Engineer: A loop leucine, flanked by a glutamate and a methionine, marks the site where a nanobody meets our target, an SMI1 / KNR4 family protein.

The target sequence is: MEKSTIEKINDFFANNMIAKGTPSNLDEIAHAEKELGIKFDKDYVYFLLNFGGSLIKNKEIYGLHNSELMGEDSIISLTKRFREEGNEHLDWLIIGTDYAGNPIGISKEGKVLLQDYDNGELNVLAESFEDYILK

The starting nanobody is: QGQLVESGGGLVQPGGSLRLSCADAGSTFSENIMGWYRQAPGKERELVARIGRGGGAAYADFVKGRFTISRDNAKSTLYLQMNSLKPEDTAMYYCAKRVNLGPGRWRDYWGQGTRVTVSA

This is the structural model for those sequences.
Amino acid sequence: MEKSTIEKINDFFANNMIAKGTPSNLDEIAHAEKELGIKFDKDYVYFLLNFGGSLIKNKEIYGLHNSELMGEDSIISLTKRFREEGNEHLDWLIIGTDYAGNPIGISKEGKVLLQDYDNGELNVLAESFEDYILK
Amino acid sequence: QGQLVESGGGLVQPGGSLRLSCADAGSTFSENIMGWYRQAPGKERELVARIGRGGGAAYADFVKGRFTISRDNAKSTLYLQMNSLKPEDTAMYYCAKRVNLGPGRWRDYWGQGTRVTVSA
């Protein structure tokens, strides 16, 4: 993750400390990867290690330990929920939802995707997790 | 039920103040994370401020200390005090509450919006 992106995240938290989650450790992340059968994106792992699940401007980015301004569910329970609701073979990591509750996740290729259940469309929100944070 | 009804919008001159209110008829107000959002013409809806169950708040960068979110759990009402208003604050302002419906399940409920116009 670029230093300039990290600085923007820290600037936001300097004025909004309650929006910051609790950092995870490598053992917790490895457990989540094994539990979900998903290898996590490198920039997302950096985010978990340094910030945890956080509200960044307009975006809720769920982790293993989330800000009190967010829901308490982990990425484990989020991803399992969407698998149970009709996508048993879902292989992206769910990191949040849009306003309507549609899942937002990181694909194996590192893209950030939105599955719109109302129209069935799959939308690319960003080409990388870092770009998603910056939008 | 749990309908959210915003009020307090209107026409105001630059530098003026408005206080928005959001009444929640539902029974779970004190349990919900609440927020104010806005949508200007031709722009996407954006977060203005969010407030947790314990009263801790976060603000968008553009607020810059001009707005204050607060809640009165006894009256089931969310507030947004808006000071030093600028023309770029012109937008529809929406109240939202997050209701927890179970593990990995939540839903945002939205009010109808109240219009704020900042113009000479």
């Amino acid at each position: 993750m670029e230093k300039s992106t990290i600085e923007k995240i820290n600037d936001f938290f300097a004025n909004n400390m309650i929006a910051k989650g609790t950092p995870s450790n490598l053992d917790e992340i490895a457990h989540a990867e094994k539990e979900l059968g998903i290898k996590f994106d490198k920039d997302y792992v950096y985010f978990l290690l340094n910030f945890g699940g956080s509200l960044i401007k307009n975006k809720e980015i769920y982790g293993l330990h989330n800000s009190e301004l967010m829901g308490e569910d982990s990425i484990i329970s989020l991803t399992k929920r969407f698998r149970e609701e009709g996508n048993e073979h879902l292989d992206w990591l769910i990191i949040g939802t849009d306003y309507a509750g549609n899942p937002i996740g990181i694909s194996k290729e590192g893209k950030v995707l939105l599955q719109d259940y109302d129209n069935g469309e799959l939308n690319v929100l960003a080409e990388s997790f870092e770009d998603y944070i910056l939008k | 039920q749990g309908q959210l009804v915003e009020s307090g919008g209107g026409l105001v001159q630059p530098g003026g103040s408005l206080r928005l209110s959001c009444a929640d008829a539902g029974s779970t107000f004190s349990e919900n994370i609440m927020g104010w959002y806005r949508q200007a013409p031709g722009k996407e809806r954006e977060l203005v401020a969010r407030i947790g169950r314990g009263g801790g708040a976060a603000y968008a960068d553009f607020v810059k200390g001009r707005f204050t979110i607060s809640r009165d759990n006894a009256k089931s009402t969310l507030y947004l005090q808006m000071n030093s208003l600028k023309p770029e604050d012109t937008a529809m302002y929406y109240c939202a509450k997050r209701v927890n419906l179970g593990p990995g399940r939540w839903r945002d409920y939205w009010g109808q919006g109240t219009r704020v116009t900042v113009s000479a």

Analyst: All the structures and outcomes we discuss are computed, and none comes from an experiment. Numbering runs sequentially along each chain, without an antibody scheme. Each candidate is made from, and compared with, the best design so far, called the template.

Engineer: Take G104Q in the binder's CDR3. The glycine backbone hydrogen-bonds to target D73 and R81. What happens?

Analyst: The candidate ranks about level with the template, which stays. Q104 keeps the backbone bond to R81 but loses the one to D73, and its side chain finds no steady partner.

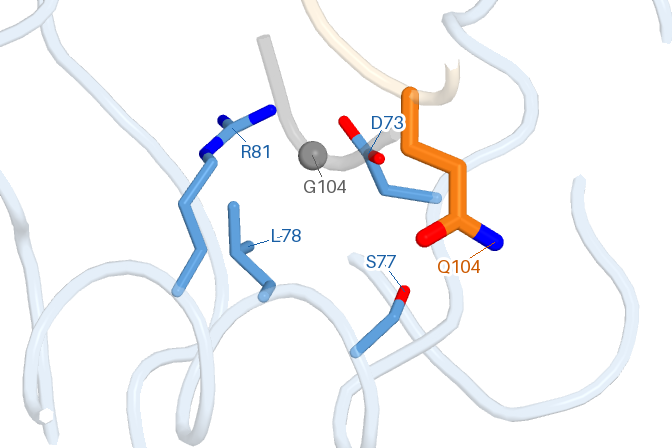
G104Q is shown with the old residue in gray, the new one in orange, and target D73, S77, L78 and R81 in blue. Only one of the repeated predictions is pictured each time, with dashes for its possible hydrogen bonds; the text goes by what most predictions agree on, which may be fewer bonds.

Engineer: What about A58M in CDR2, where the alanine rests against target N16?

Analyst: That change is expected to reduce affinity and is dropped. Methionine reaches target N16, A19, L55 and L69, but binder Y59 loses its backbone bond to N16, and binder L47 its packing against target N58. Fitting the long, flexible chain may cost more than its contacts return.

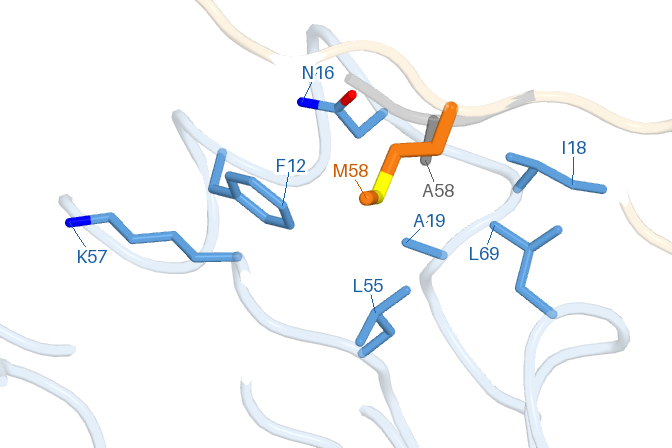
A58M is shown among target F12, N16, A19, L55 and L69.

Engineer: Next door, binder Y59 bonds to target N16 through its backbone. How does Y59F fare?

Analyst: Predicted affinity is about the same, so tyrosine stays. The backbone bond survives, since it needs no hydroxyl. Binder L47 and W110 stop packing against target N58 and Y99, respectively, at no evident cost.

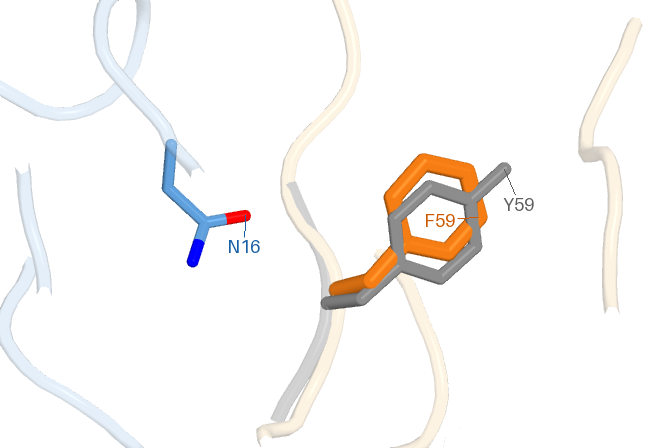
Y59F appears beside target N16.

Engineer: P103 in CDR3 only grazes target D73 and R81. What does P103I do?

Analyst: It leaves the ranking much as it is and isn't kept. Isoleucine makes no lasting contact, and binder G104 loses its backbone bond to D73. A hydrophobic side chain seems to have nothing to settle against here.

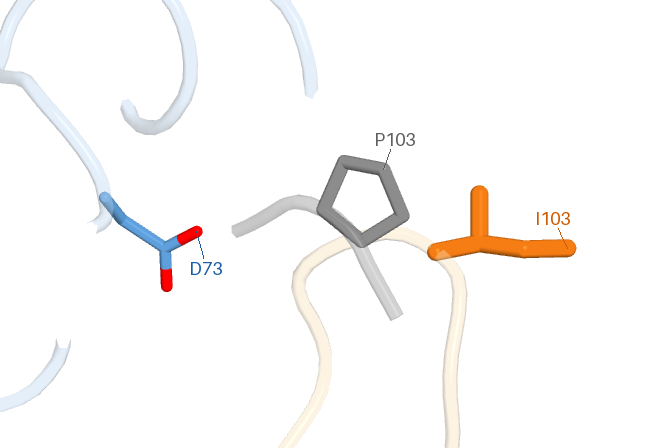
P103I is drawn with target D73.

Engineer: R105 in CDR3 forms a salt bridge with target E85 and lies against target R81, another positive residue. And R105K?

Analyst: The modelled interaction is about as strong as before, and the template stands. Lysine only brushes target D73, R81 and E85. Losing an attraction and a repulsion together may roughly cancel out.

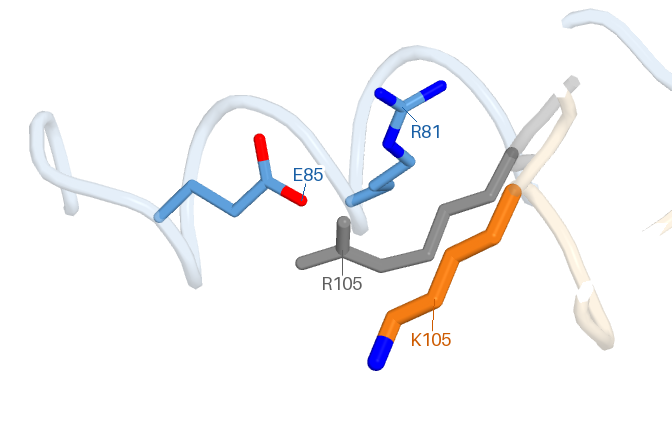
R105K is shown with target R81 and E85.

Engineer: R50 in CDR2 pairs with target E60, lies against L55 and L69, and hydrogen-bonds to the L69 backbone. What comes of R50T?

Analyst: This candidate is expected to be a weaker binder, so arginine stays. Threonine keeps only the packing against L69. Binder D61 gains contact with target F12, while binder G104 loses its bond to target D73 and binder R105 leaves target R81. Threonine is probably too short, besides being uncharged, to replace arginine's polar links.

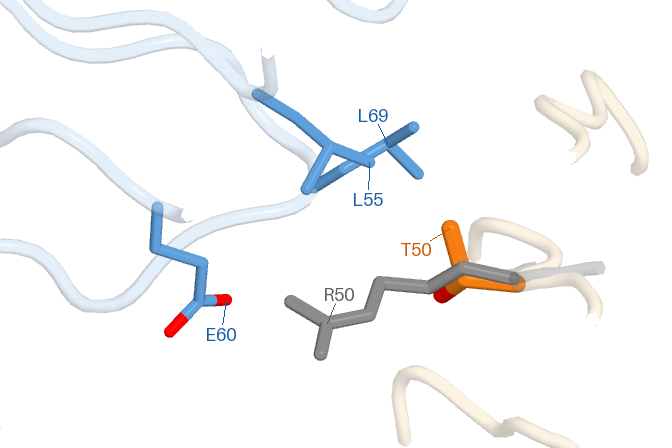
R50T appears with target L55, E60 and L69.

Engineer: R98 in CDR3 also pairs with target E60, and it hydrogen-bonds to target Y62. How does R98H compare?

Analyst: It ranks about the same and isn't adopted. Histidine has no steady contact with the target, so the contacts don't explain this tolerance. Possibly binder R50 is partner enough for E60.

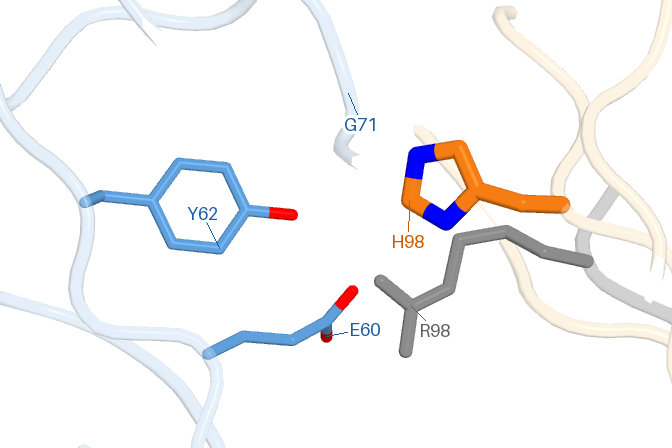
R98H is drawn with target E60, Y62 and G71.

Engineer: Back at binder G104, with its backbone bonds to target D73 and R81, what about G104L?

Analyst: No real shift in affinity is expected, and glycine remains. Leucine merely skims those residues, and binder R105 loses its packing against R81 and its salt bridge to target E85. These contacts appear to contribute little on balance.

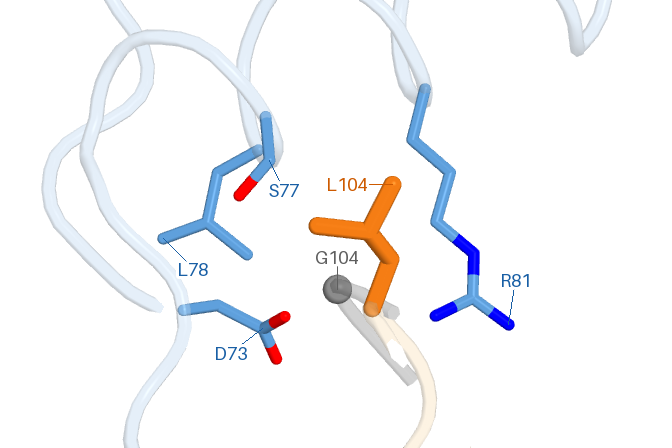
G104L is shown near target D73, S77, L78 and R81.

Engineer: And R50Y, replacing the binder arginine that contacts target L55, E60 and L69?

Analyst: That ranks far worse and is discarded. The prediction gives no reliable placement for the binder, so there are no new contacts to interpret. A rigid, neutral ring may fit poorly where a flexible, positive chain reaches E60.

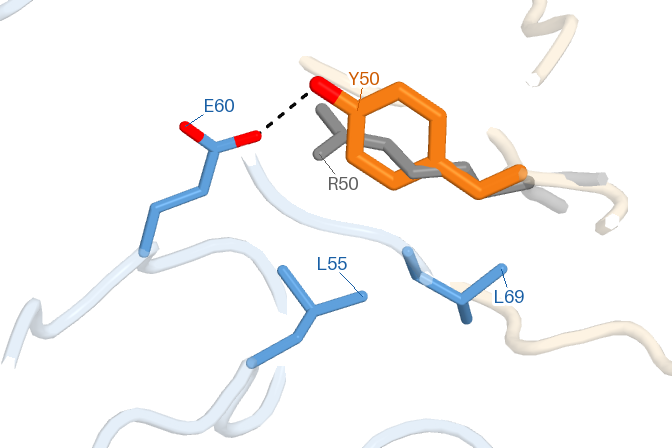
R50Y is drawn with target L55, E60 and L69.

Engineer: N100 in CDR3 has no consistent contact with the target. What does N100R do?

Analyst: It is expected to enhance affinity, and this candidate becomes the template. R100 forms a salt bridge with target D73, while binder L47 stops packing against target N58. The longer side chain plausibly helps by reaching the target's acidic loop, though this alone doesn't establish charge as the cause.

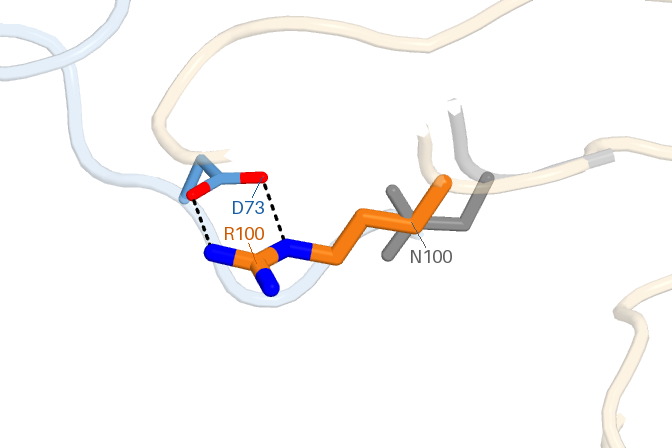
N100R appears beside target D73.

Engineer: G56 in CDR2 lightly touches target I18, E68 and L69. How about G56P?

Analyst: The ranking hardly moves, so the change is left out. Proline settles against I18 in a target helix. The binder loop seems to accept the rigid ring without gaining much from that small contact.

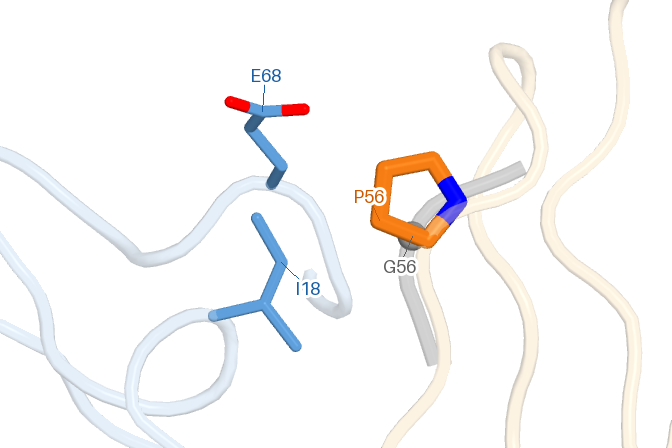
G56P is shown with target I18 and E68.

Engineer: Binder A58 still rests against target N16. What happens with A58Y?

Analyst: The modelled interaction gets stronger, and A58Y joins N100R in the template. Tyrosine lies against target F12, N16, L55 and L69. Binder K64 gains a hydrogen bond to N16 as binder Y59 loses its own, and binder R50 leaves L55. Methionine reaches much of this patch but misses F12, so a flat ring that meets F12 may be what counts.

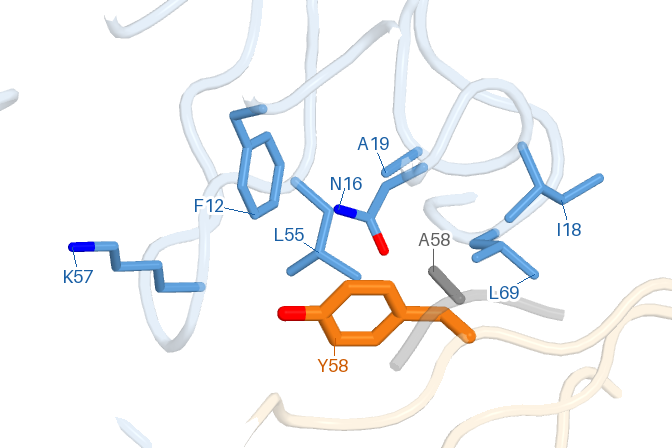
A58Y is drawn among target F12, N16, L55, K57 and L69.

Engineer: G54 in CDR2 has no regular partner on the target. What about G54S?

Analyst: Expected affinity stays about level, and the template is unchanged. Serine hydrogen-bonds to target E68, and binder Y37 meets target Y99. Binder R100, which in this template pairs with target E72, loses that salt bridge. The gains and the loss may offset each other.

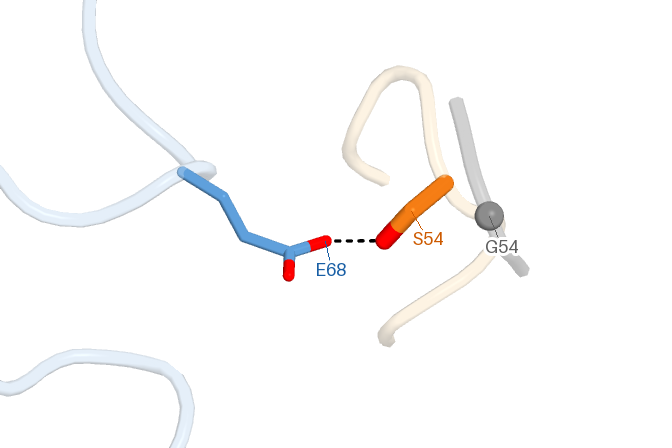
G54S appears beside target E68.

Engineer: R100E reverses the charge of the binder residue paired with target E72. How does it fare?

Analyst: It ranks about the same, and arginine is retained. Glutamate sits near the like charge of target D73, while binder R53 gains packing against target E68. The contacts don't explain this well, and it argues against crediting N100R to its salt bridge alone. Length, or simply replacing asparagine, could matter instead.

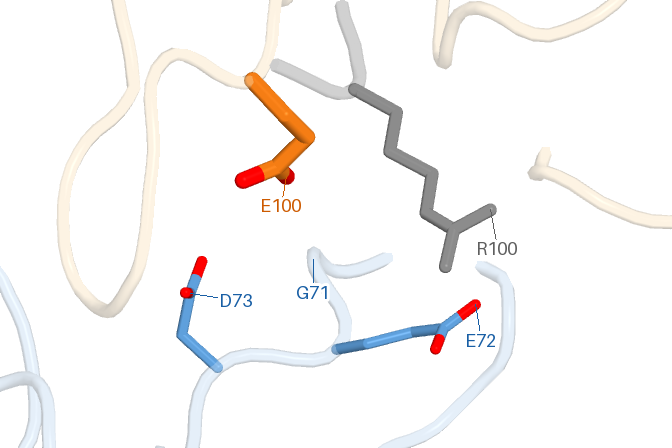
R100E is shown with target G71, E72 and D73.

Engineer: Binder Y58 lies against target F12, N16, L55 and L69. What if Y58F removes its hydroxyl?

Analyst: Predicted binding is similar, so tyrosine stays. Phenylalanine contacts target F12, N16, A19 and L69. Binder K64 loses its bond to N16, binder R50 regains target L55, and binder W106 bonds to target E72. This suggests that the ring matters more than the hydroxyl.

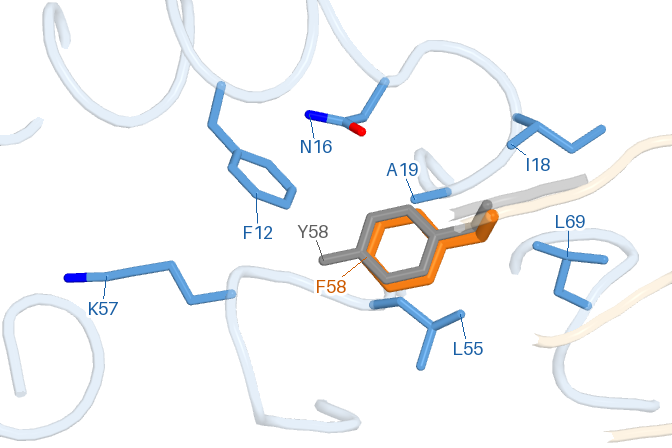
Y58F appears among target F12, N16, A19, L55 and L69.

Engineer: In this template, binder G104 only skims target D73, S77 and R81. What does G104Q do here?

Analyst: The candidate is expected to be a stronger binder and becomes the template. Glutamine hydrogen-bonds to target S74, and its backbone bonds to R81. Binder Y58 gains a bond to the backbone of target K57 and leaves target L69. The same change is neutral in the starting design, where the S74 bond is absent, so N100R, A58Y or both may position the loop to make it.

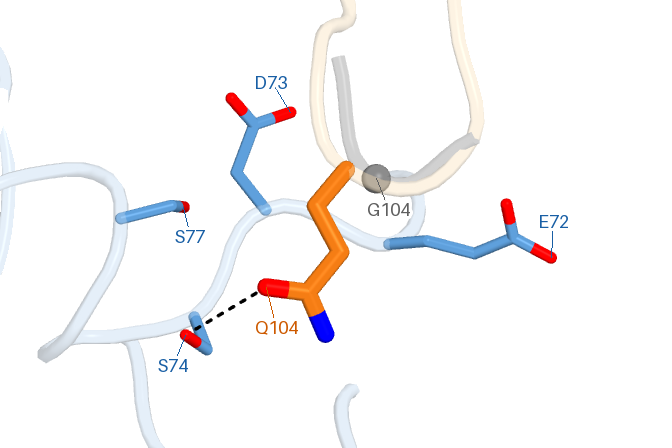
G104Q is drawn with target E72, D73, S74 and S77.

Engineer: Binder R105 still lies against the like-charged target R81. What comes of R105A?

Analyst: The modelled interaction holds about steady, and the change isn't kept. Alanine scarcely reaches target D73, and binder Q104 loses its backbone bond to R81. Relief from repulsion may balance the lost contacts.

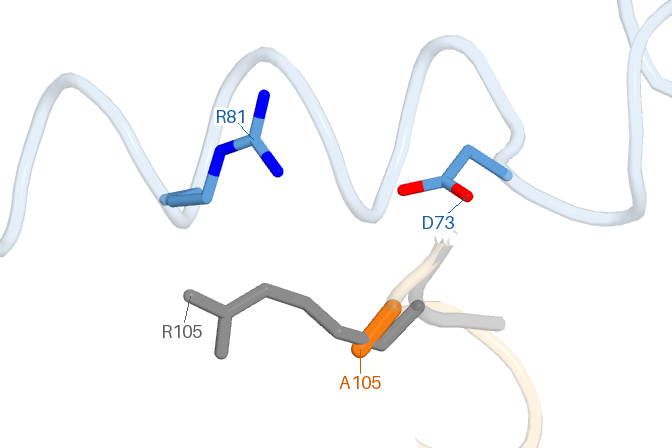
R105A is shown with target D73 and R81.

Engineer: Binder Y58 now touches target F12, N16, L55 and K57, and bonds to the K57 backbone. How does Y58F fare in this setting?

Analyst: It ranks alongside the template, which stays. Phenylalanine gives up K57 and lies against target F12, N16, A19, L55 and L69. Binder R50 regains L55, while binder L47 loses both L55 and its backbone bond to target N58. Again the hydroxyl seems dispensable.

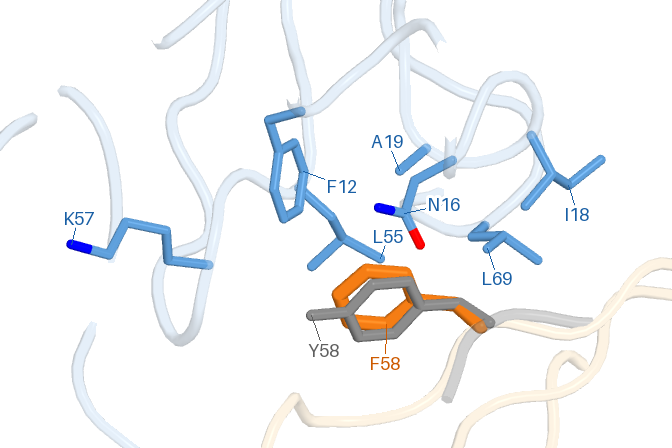
Y58F is drawn among target F12, N16, A19, L55, K57 and L69.

Engineer: Which design comes out best overall?

Analyst: The one carrying A58Y, N100R and G104Q. It ranks far better than the start, and its interface is predicted with confidence.

Its sequence is: QGQLVESGGGLVQPGGSLRLSCADAGSTFSENIMGWYRQAPGKERELVARIGRGGGAYYADFVKGRFTISRDNAKSTLYLQMNSLKPEDTAMYYCAKRVRLGPQRWRDYWGQGTRVTVSA

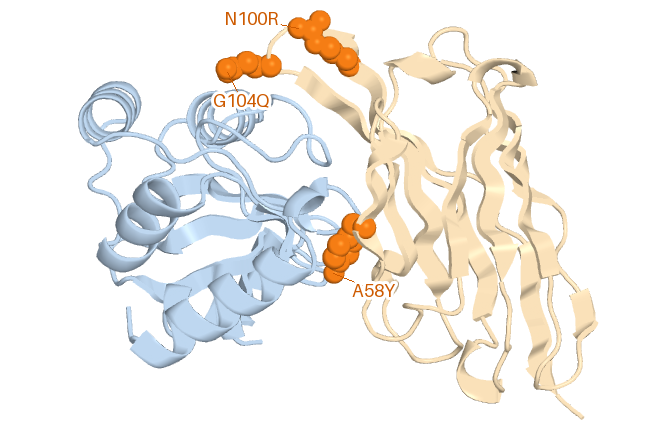
The whole final complex shows the target in pale blue and the binder in pale orange, with the side chains changed by A58Y, N100R and G104Q as orange spheres.

Engineer: So what does this target want from a binder?

Analyst: The predictions favor arginine at binder position 50, reaching target E60 and the L69 backbone, and an aromatic ring at 58, tyrosine or phenylalanine, against target F12 and N16. At 100 they prefer arginine to asparagine beside the target's acidic loop, although glutamate does about as well. With Y58 and R100 present, they favor glutamine at 104, bonding to target S74. Around these, binder I33 covers target L69 and M70, binder W106 lies along target G71 to D73, and binder R45 and W110 meet target Y99, though no candidate changes those positions.

The changes tried at binder positions 54, 56, 59, 98, 103 and 105 make little predicted difference, even when they add a contact. What the predictions advise against is methionine at 58, threonine at 50 and, above all, tyrosine at 50.